# Binding a putative sensory transduction regulator

How does a small protein grip a surface that mixes exposed backbone, small nonpolar side chains and charges? This site, on a putative sensory transduction regulator from Actinomycetes, has all three across its strands, loops and neighbouring helix. Every structure and outcome here is a model's prediction, untested at the bench.

Target, possibly one domain of the protein: MFREVLGFLAADGWPVAPDSFDGVPCIRTRFIGTDDAWDCRARPYDPFGQLAFESVLPLTVGPEQLDAVTQLAVRANWRLLTGAFQLDLDSGELVFRTMVFLSDGVELPEPLCRGLVYSNVLTVDRCLTEFKAAAAGDDPLQAYERLAL

Starting minibinder, 77 residues: MIDYFVLPFEDGDDDFEMEIDEDLYKEFLKKNPGVVEDFLDEYPDYDISDLRVYARLVYDKLVDQGFDVEDNVKFIQ

Co-folded model of the target and the binder:
């Protein structure tokens, strides 16, 4: 699964590098969206053949805006069919996570890998302006009303 | 604005961030297909020190293959 995602990203022209998150190997990549670019990572979850893809939004939420960004994330998540915004309240890091589950020994099909990756980065691309606004002190309800989900 | 790809880099006892122009890093990967797979094969349980070996390999290959590192690679401490 890890090598299959690496192969998909490479074949689709994504920059790839080895990386580590919480002491666990991952594949780091980067997406150039409409108005900004951000790091992403593919994280394996053995032994159940689980794979997470995570966009790290290009912002850090300061202590004064944690409540506002939490409000926006919770409201946005309610409307999403797949994936979730996750805010680390200790660091202010904001991540959007999608995930697939495959049985042990099942190869990750290219269309599932494509869905995992592009549903993630395209959702972030649509939402990023409003998360930046909330992180900059804008009213989270107004940011939510502008959100293009 | 210039988009760049960042790798952890070590020179002597000092740690750096190696910033590589993203378009140049993509061209590097095209010219060196399998370089990430080869690293994963050699370092299956890699840690941060091995990631710095990867970054040095990238830099050395960029130089050896004639890429314009002067204008497209920066080291931030």

Each mutant is built on the incumbent, the best design so far, and compared with it.

## L40A

Binder L40, in helix 2, packs against target F2 and R3. How is L40A predicted to stack up against the incumbent?

Result: Far behind it. No reliable bound pose emerges. Alanine is probably too short to reach the target's helix.

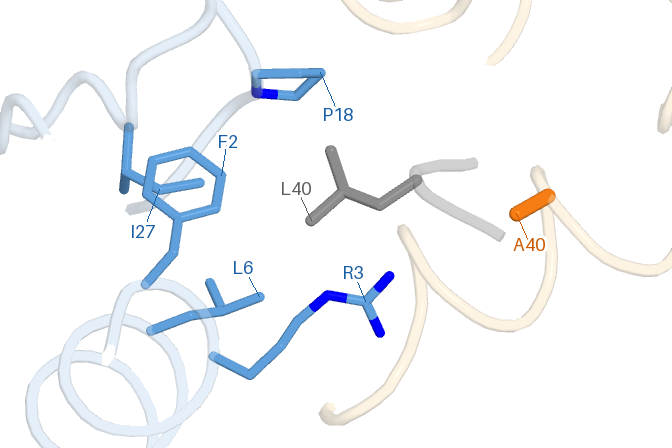
L40A overlaid on the earlier pose, with the old side chain gray, the new one orange and target residues, including F2 and R3, blue. In every panel, a dashed line is a polar contact in that particular model; the discussion ignores those that don't recur across predictions.

## F5G

Binder F5, in strand 1, lies against target P15, A17, R28, T29 and R30. Does F5G weaken predicted binding?

Result: Yes, severely, and the complex cannot be modelled with confidence. Glycine removes a ring that bridges two stretches of the target, and may also loosen the binder's strand.

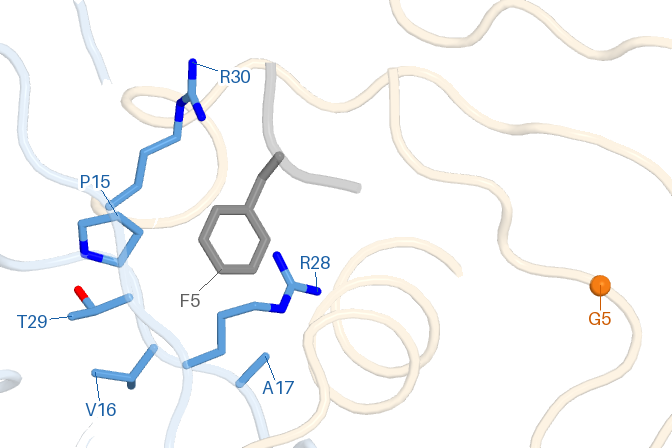
F5G on the earlier pose, near target P15, A17 and R28 to R30.

## Y25W

Binder Y25, in helix 1, touches target P15 and V16 and hydrogen-bonds to the V16 backbone. Is computed binding diminished in the Y25W mutant?

Result: Yes, greatly, with no trustworthy pose. Tryptophan is aromatic too, but it is bulkier and lacks the hydroxyl that presumably makes that bond.

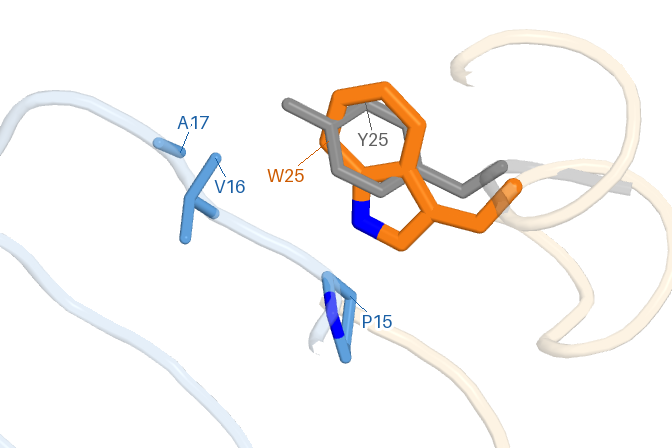
Y25W on the earlier pose, beside target P15, V16 and A17.

## V6Y

Binder V6, in strand 1, makes a backbone hydrogen bond to target R28. Would V6Y be expected to compromise the binder's hold?

Result: Yes, badly, in the model. The bond survives, but binder F5, L29 and V36 lose target P15, V16 and P18, respectively. A ring in place of a compact, strand-favouring valine may disturb the binder's own packing.

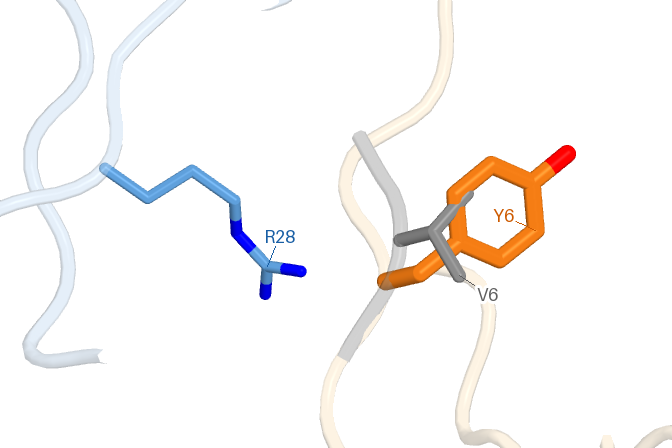
V6Y with target R28.

## V35I

Binder V35, in helix 2, has no steady contact with the target. Does V35I reduce predicted binding?

Result: No, it increases it, and this mutant becomes the incumbent. I35 makes no steady contact either, but binder M1 now meets target D35 and D36, and binder Y54 meets target A17. The extra carbon may improve packing within the binder, though the contacts do not establish a cause.

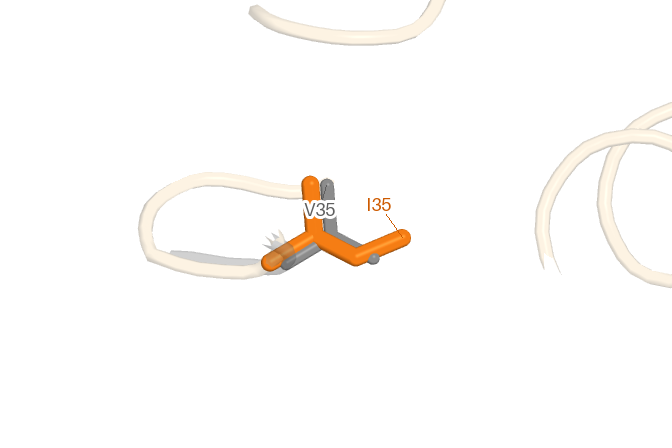
V35I, with no target residue close enough to draw.

## E37L

Binder E37, in helix 2, rests on target L6. What is the predicted verdict on E37L?

Result: Unfavourable, with much weaker binding. L37 touches target R3 as well as L6, while binder L40 loses R3. Leucine may compete with that neighbour, and it removes a negative charge near the arginine.

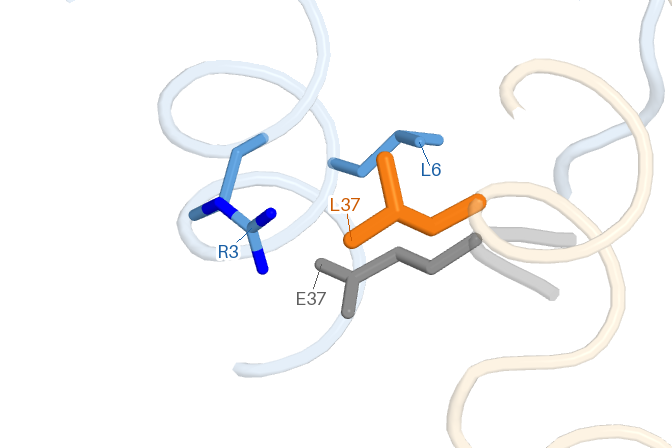
E37L beside target R3 and L6.

## Y25I

Binder Y25 pairs its packing on target P15 and V16 with a hydrogen bond to the V16 backbone. How does Y25I compare with the incumbent on modelled binding?

Result: It falls far behind, without a dependable pose. Both a larger ring and a smaller aliphatic group fare poorly, suggesting that tyrosine's shape and hydroxyl suit this spot.

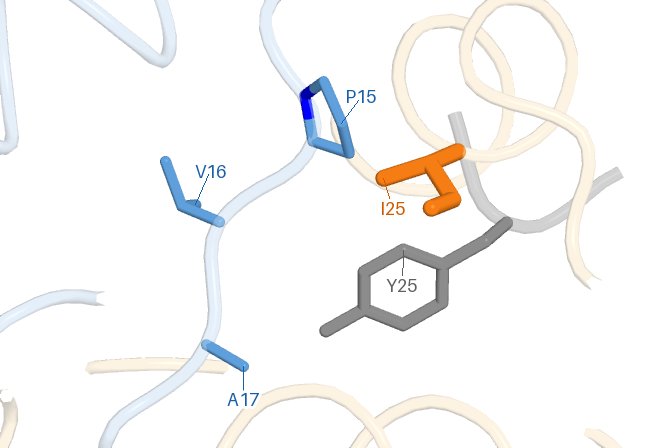
Y25I on the earlier pose, near target P15, V16 and A17.

## L40Y

In the incumbent, binder L40 leans on target R3. Is L40Y predicted to weaken binding?

Result: Yes, it is. Y40 touches target F2 instead of R3. Tyrosine keeps some contact, but its rigid, polar-tipped ring probably fits less well than leucine.

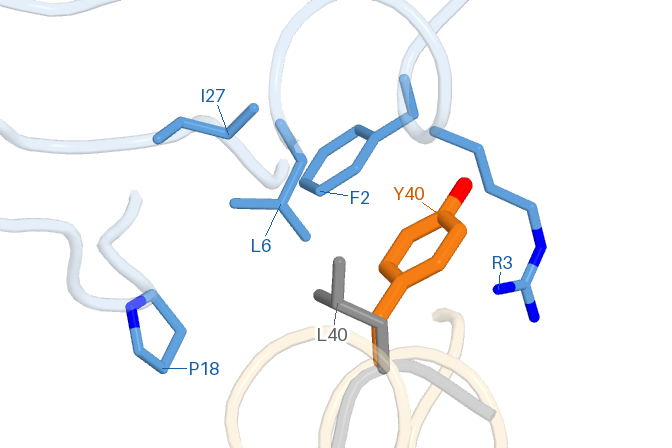
L40Y among target F2, R3, L6, P18 and I27.

## K26R

Binder K26, in helix 1, lies against target P15. Is predicted binding diminished by K26R?

Result: Yes, sharply. R26 keeps P15 and adds a hydrogen bond to the target G13 backbone, but binder F5 loses target R28 and binder M1 loses target I32 and D35. The larger head group may shift the binder at a cost the new bond cannot repay.

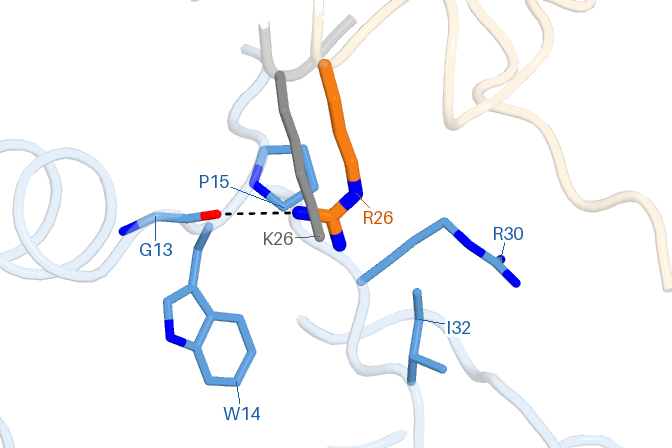
K26R near target G13, W14 and P15.

## Y46E

Binder Y46, in a loop, packs against target P18, D19 and P25 and hydrogen-bonds to the backbone of D19 and C26. Would Y46E likely compromise the hold on the target?

Result: Yes, the modelled hold is far weaker. E46 only grazes target G23. Losing the ring and its bonds probably explains this, perhaps compounded by repulsion from target D19.

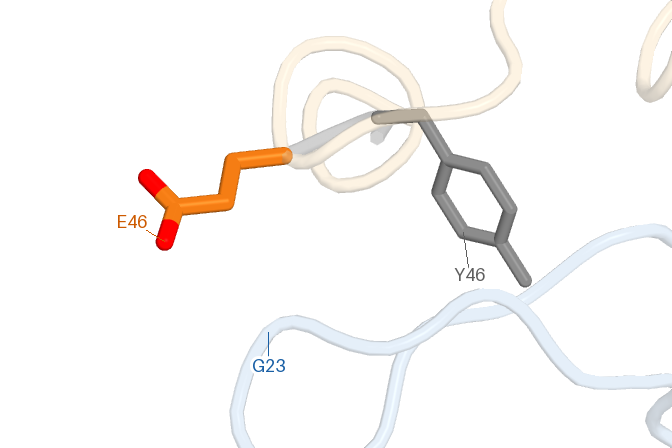
Y46E near target G23, with the old binder overlaid on the new pose.

## F5W

Binder F5 spans the target surface around P15, A17 and R28 to R30. Does F5W reduce computed binding?

Result: Yes, by a wide margin. W5 keeps these contacts and touches target V16, but binder D3 loses packing on target R30 and binder E22 on target P15. The larger ring may push its neighbours out of place.

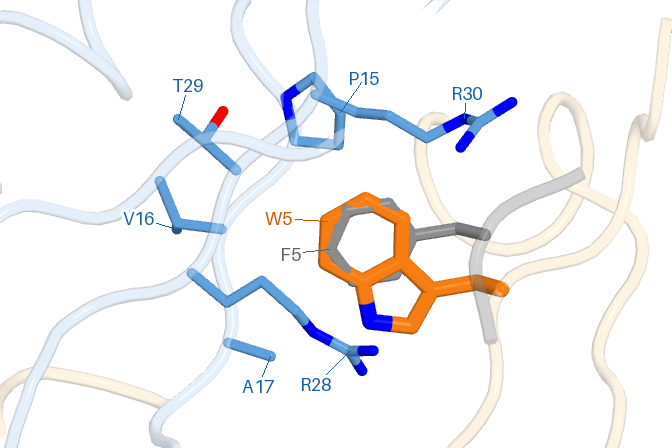
F5W against target P15 to A17 and R28 to R30.

## E22V

Binder E22, in helix 1, touches target P15 and I32; its initial salt bridge to target R30 is absent in the incumbent. What is the model's verdict on E22V?

Result: Favourable: predicted binding improves, and the new incumbent carries V35I+E22V. V22 touches only P15, while binder Y4 gains a backbone hydrogen bond to target R30. A small nonpolar group plausibly suits the proline and lets the binder's strand settle closer.

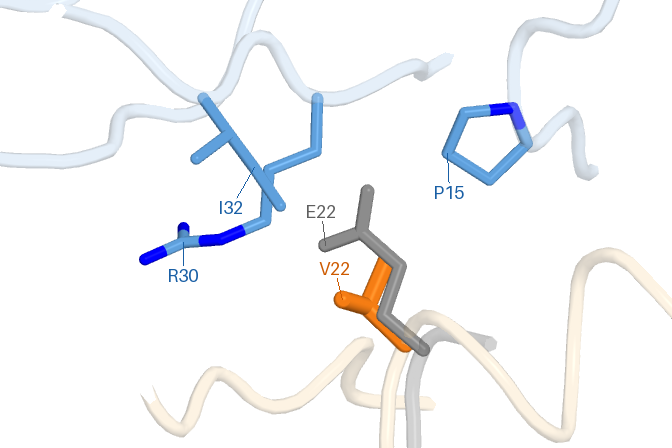
E22V near target P15, R30 and I32.

## V6A

Binder V6 bonds to target R28 through its backbone. Where does V6A stand against the incumbent on predicted binding?

Result: Far behind. The bond persists and binder D3 gains target I32, but binder L40 loses target R3. Since tyrosine also fares badly, valine's size and strand preference probably support the binder's shape.

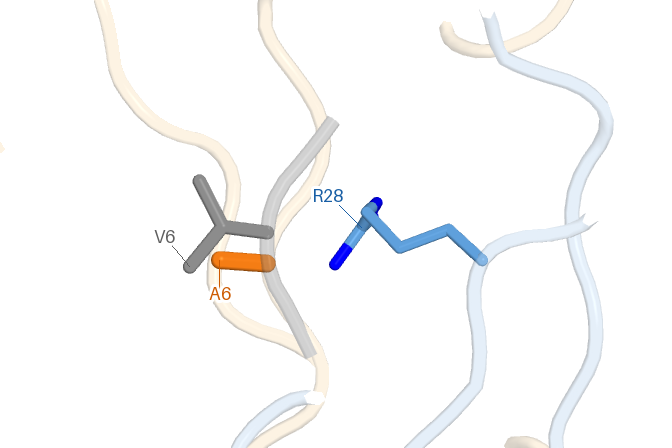
V6A with target R28.

## K26Y

Binder K26 contacts the ring of target P15. Does K26Y weaken modelled binding?

Result: Yes, heavily. Y26 still touches P15, but the bond from binder Y4 to target R30 disappears, as does the contact of binder Y54 with target A17. Like arginine, tyrosine may be too broad for a place that slender lysine fits.

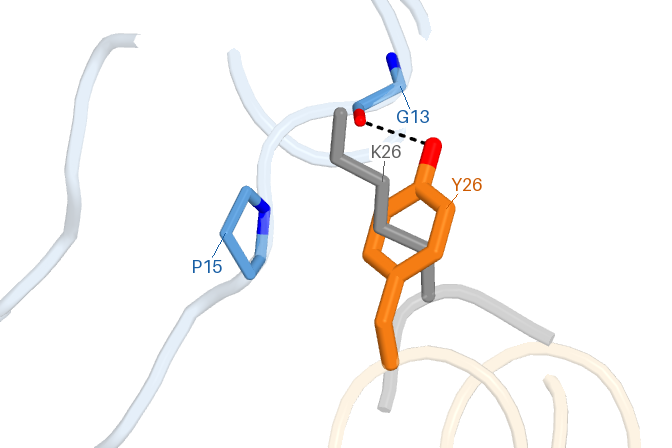
K26Y beside target G13 and P15.

## D3N

Binder D3, in the opening loop, packs against target R30 and forms a salt bridge with it. Is binding expected to diminish in the D3N mutant?

Result: Yes, the predicted drop is large. N3 merely brushes target R30 and I32, and binder L40 loses target F2. Asparagine has nearly the shape of aspartate, so the missing charge is the likely cause.

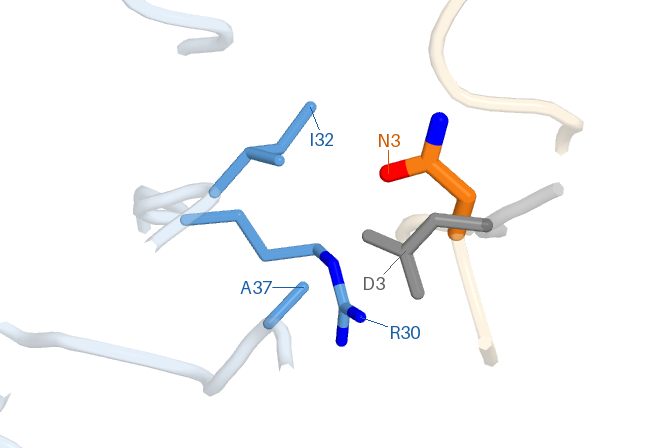
D3N near target R30, I32 and A37.

## L7N

Binder L7, in strand 1, makes only glancing contact with target A17 and R28. Would L7N be expected to compromise the binder's grip?

Result: Yes, drastically; the model finds no convincing pose. Such faint contacts do not explain this. Leucine may instead stabilise the binder's strand or core in a way polar asparagine cannot.

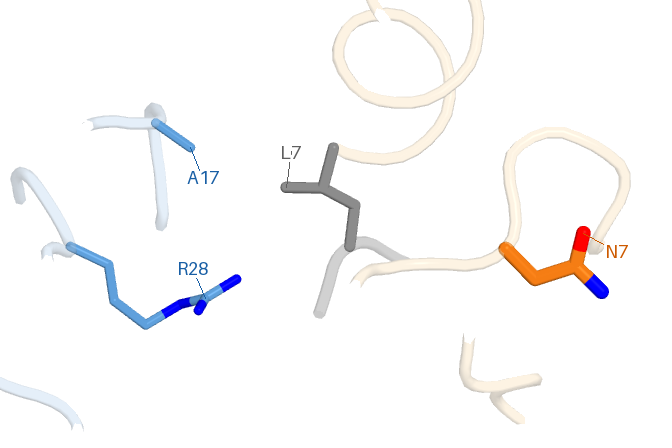
L7N on the earlier pose, near target A17 and R28.

## F5D

Binder F5 now covers target P15 to A17 and R28 to R30. Does F5D reduce predicted binding?

Result: Yes, steeply, leaving no credible pose. Despite the nearby arginines, the position seems to need a nonpolar ring and, judging by glycine and tryptophan, one of phenylalanine's size.

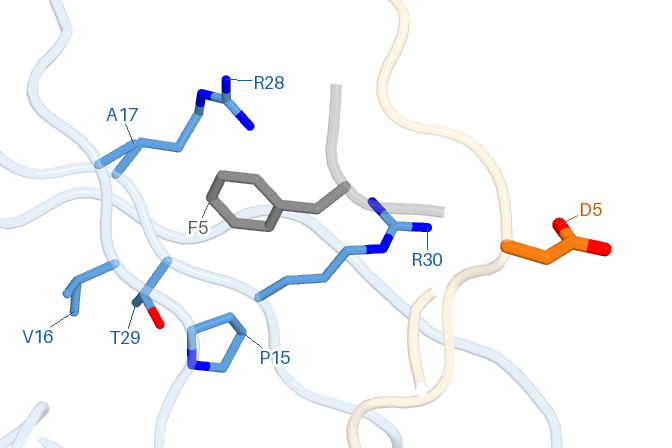
F5D on the earlier pose, against target P15 to A17 and R28 to R30.

## F39Q

Binder F39, in helix 2, sits against target P18. What is the computed verdict on F39Q?

Result: Unfavourable, with weaker binding. Q39 hardly reaches P18, and binder Y46 trades its bonds to target D19 and C26 for a backbone bond to target S20. The phenyl ring probably both covers the proline and helps position Y46.

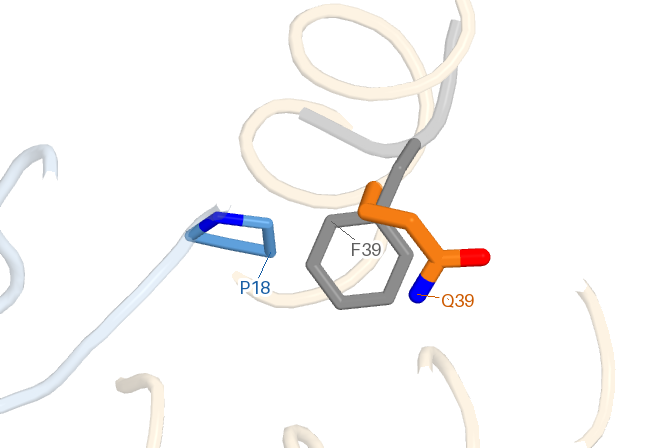
F39Q with target P18.

## L40M

Binder L40 contacts target F2 and R3. How does L40M stack up against the incumbent on predicted binding?

Result: Roughly level, so the incumbent stays. M40 touches target P18 and I27 instead, and binder V36 gains target A17. Unlike short alanine or rigid tyrosine, flexible methionine apparently finds comparable packing.

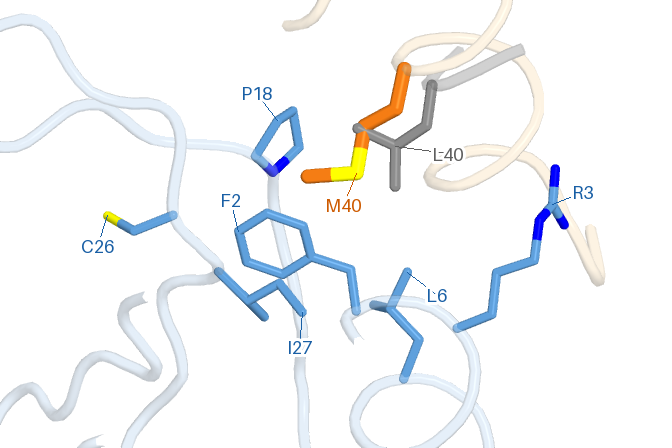
L40M among target F2, R3, P18 and I27.

## What this target wants

The best design is V35I+E22V. It is predicted to bind far better than the start, with a confidently modelled interface.

Final sequence: MIDYFVLPFEDGDDDFEMEIDVDLYKEFLKKNPGIVEDFLDEYPDYDISDLRVYARLVYDKLVDQGFDVEDNVKFIQ

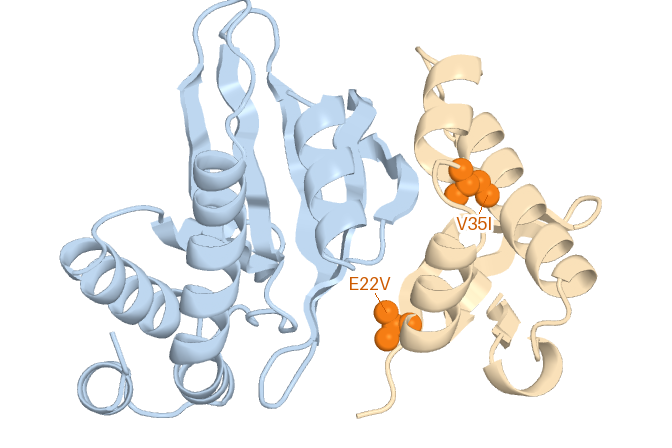
The final complex, with the target pale blue, the binder pale orange and side chains that differ from the start as orange spheres.

The predictions favour a binder strand that pairs with the target backbone, binder Y4 with target R30 and binder V6 with target R28. Alongside it, they favour phenylalanine at binder position 5 and a negative charge at position 3, facing target R30.

Around target P15 to P18, they favour closely fitted rings: binder Y25 and Y46, which also hydrogen-bond to the target backbone, and binder F39. Small, nonpolar V22 and slender K26 on the binder suit target P15. Near the target's helix, they favour keeping binder E37, with leucine or methionine at position 40. Binder V6, L7 and I35 appear to matter for support, despite little or no side-chain contact with the target.

The predictions argue against removing the binder's interface rings, adding bulk at its positions 5, 6, 25 or 26, shrinking positions 6 or 40, making position 7 polar, and neutralising D3 or E37. An added local contact is a poor guide on its own, since it can come with losses elsewhere in the interface.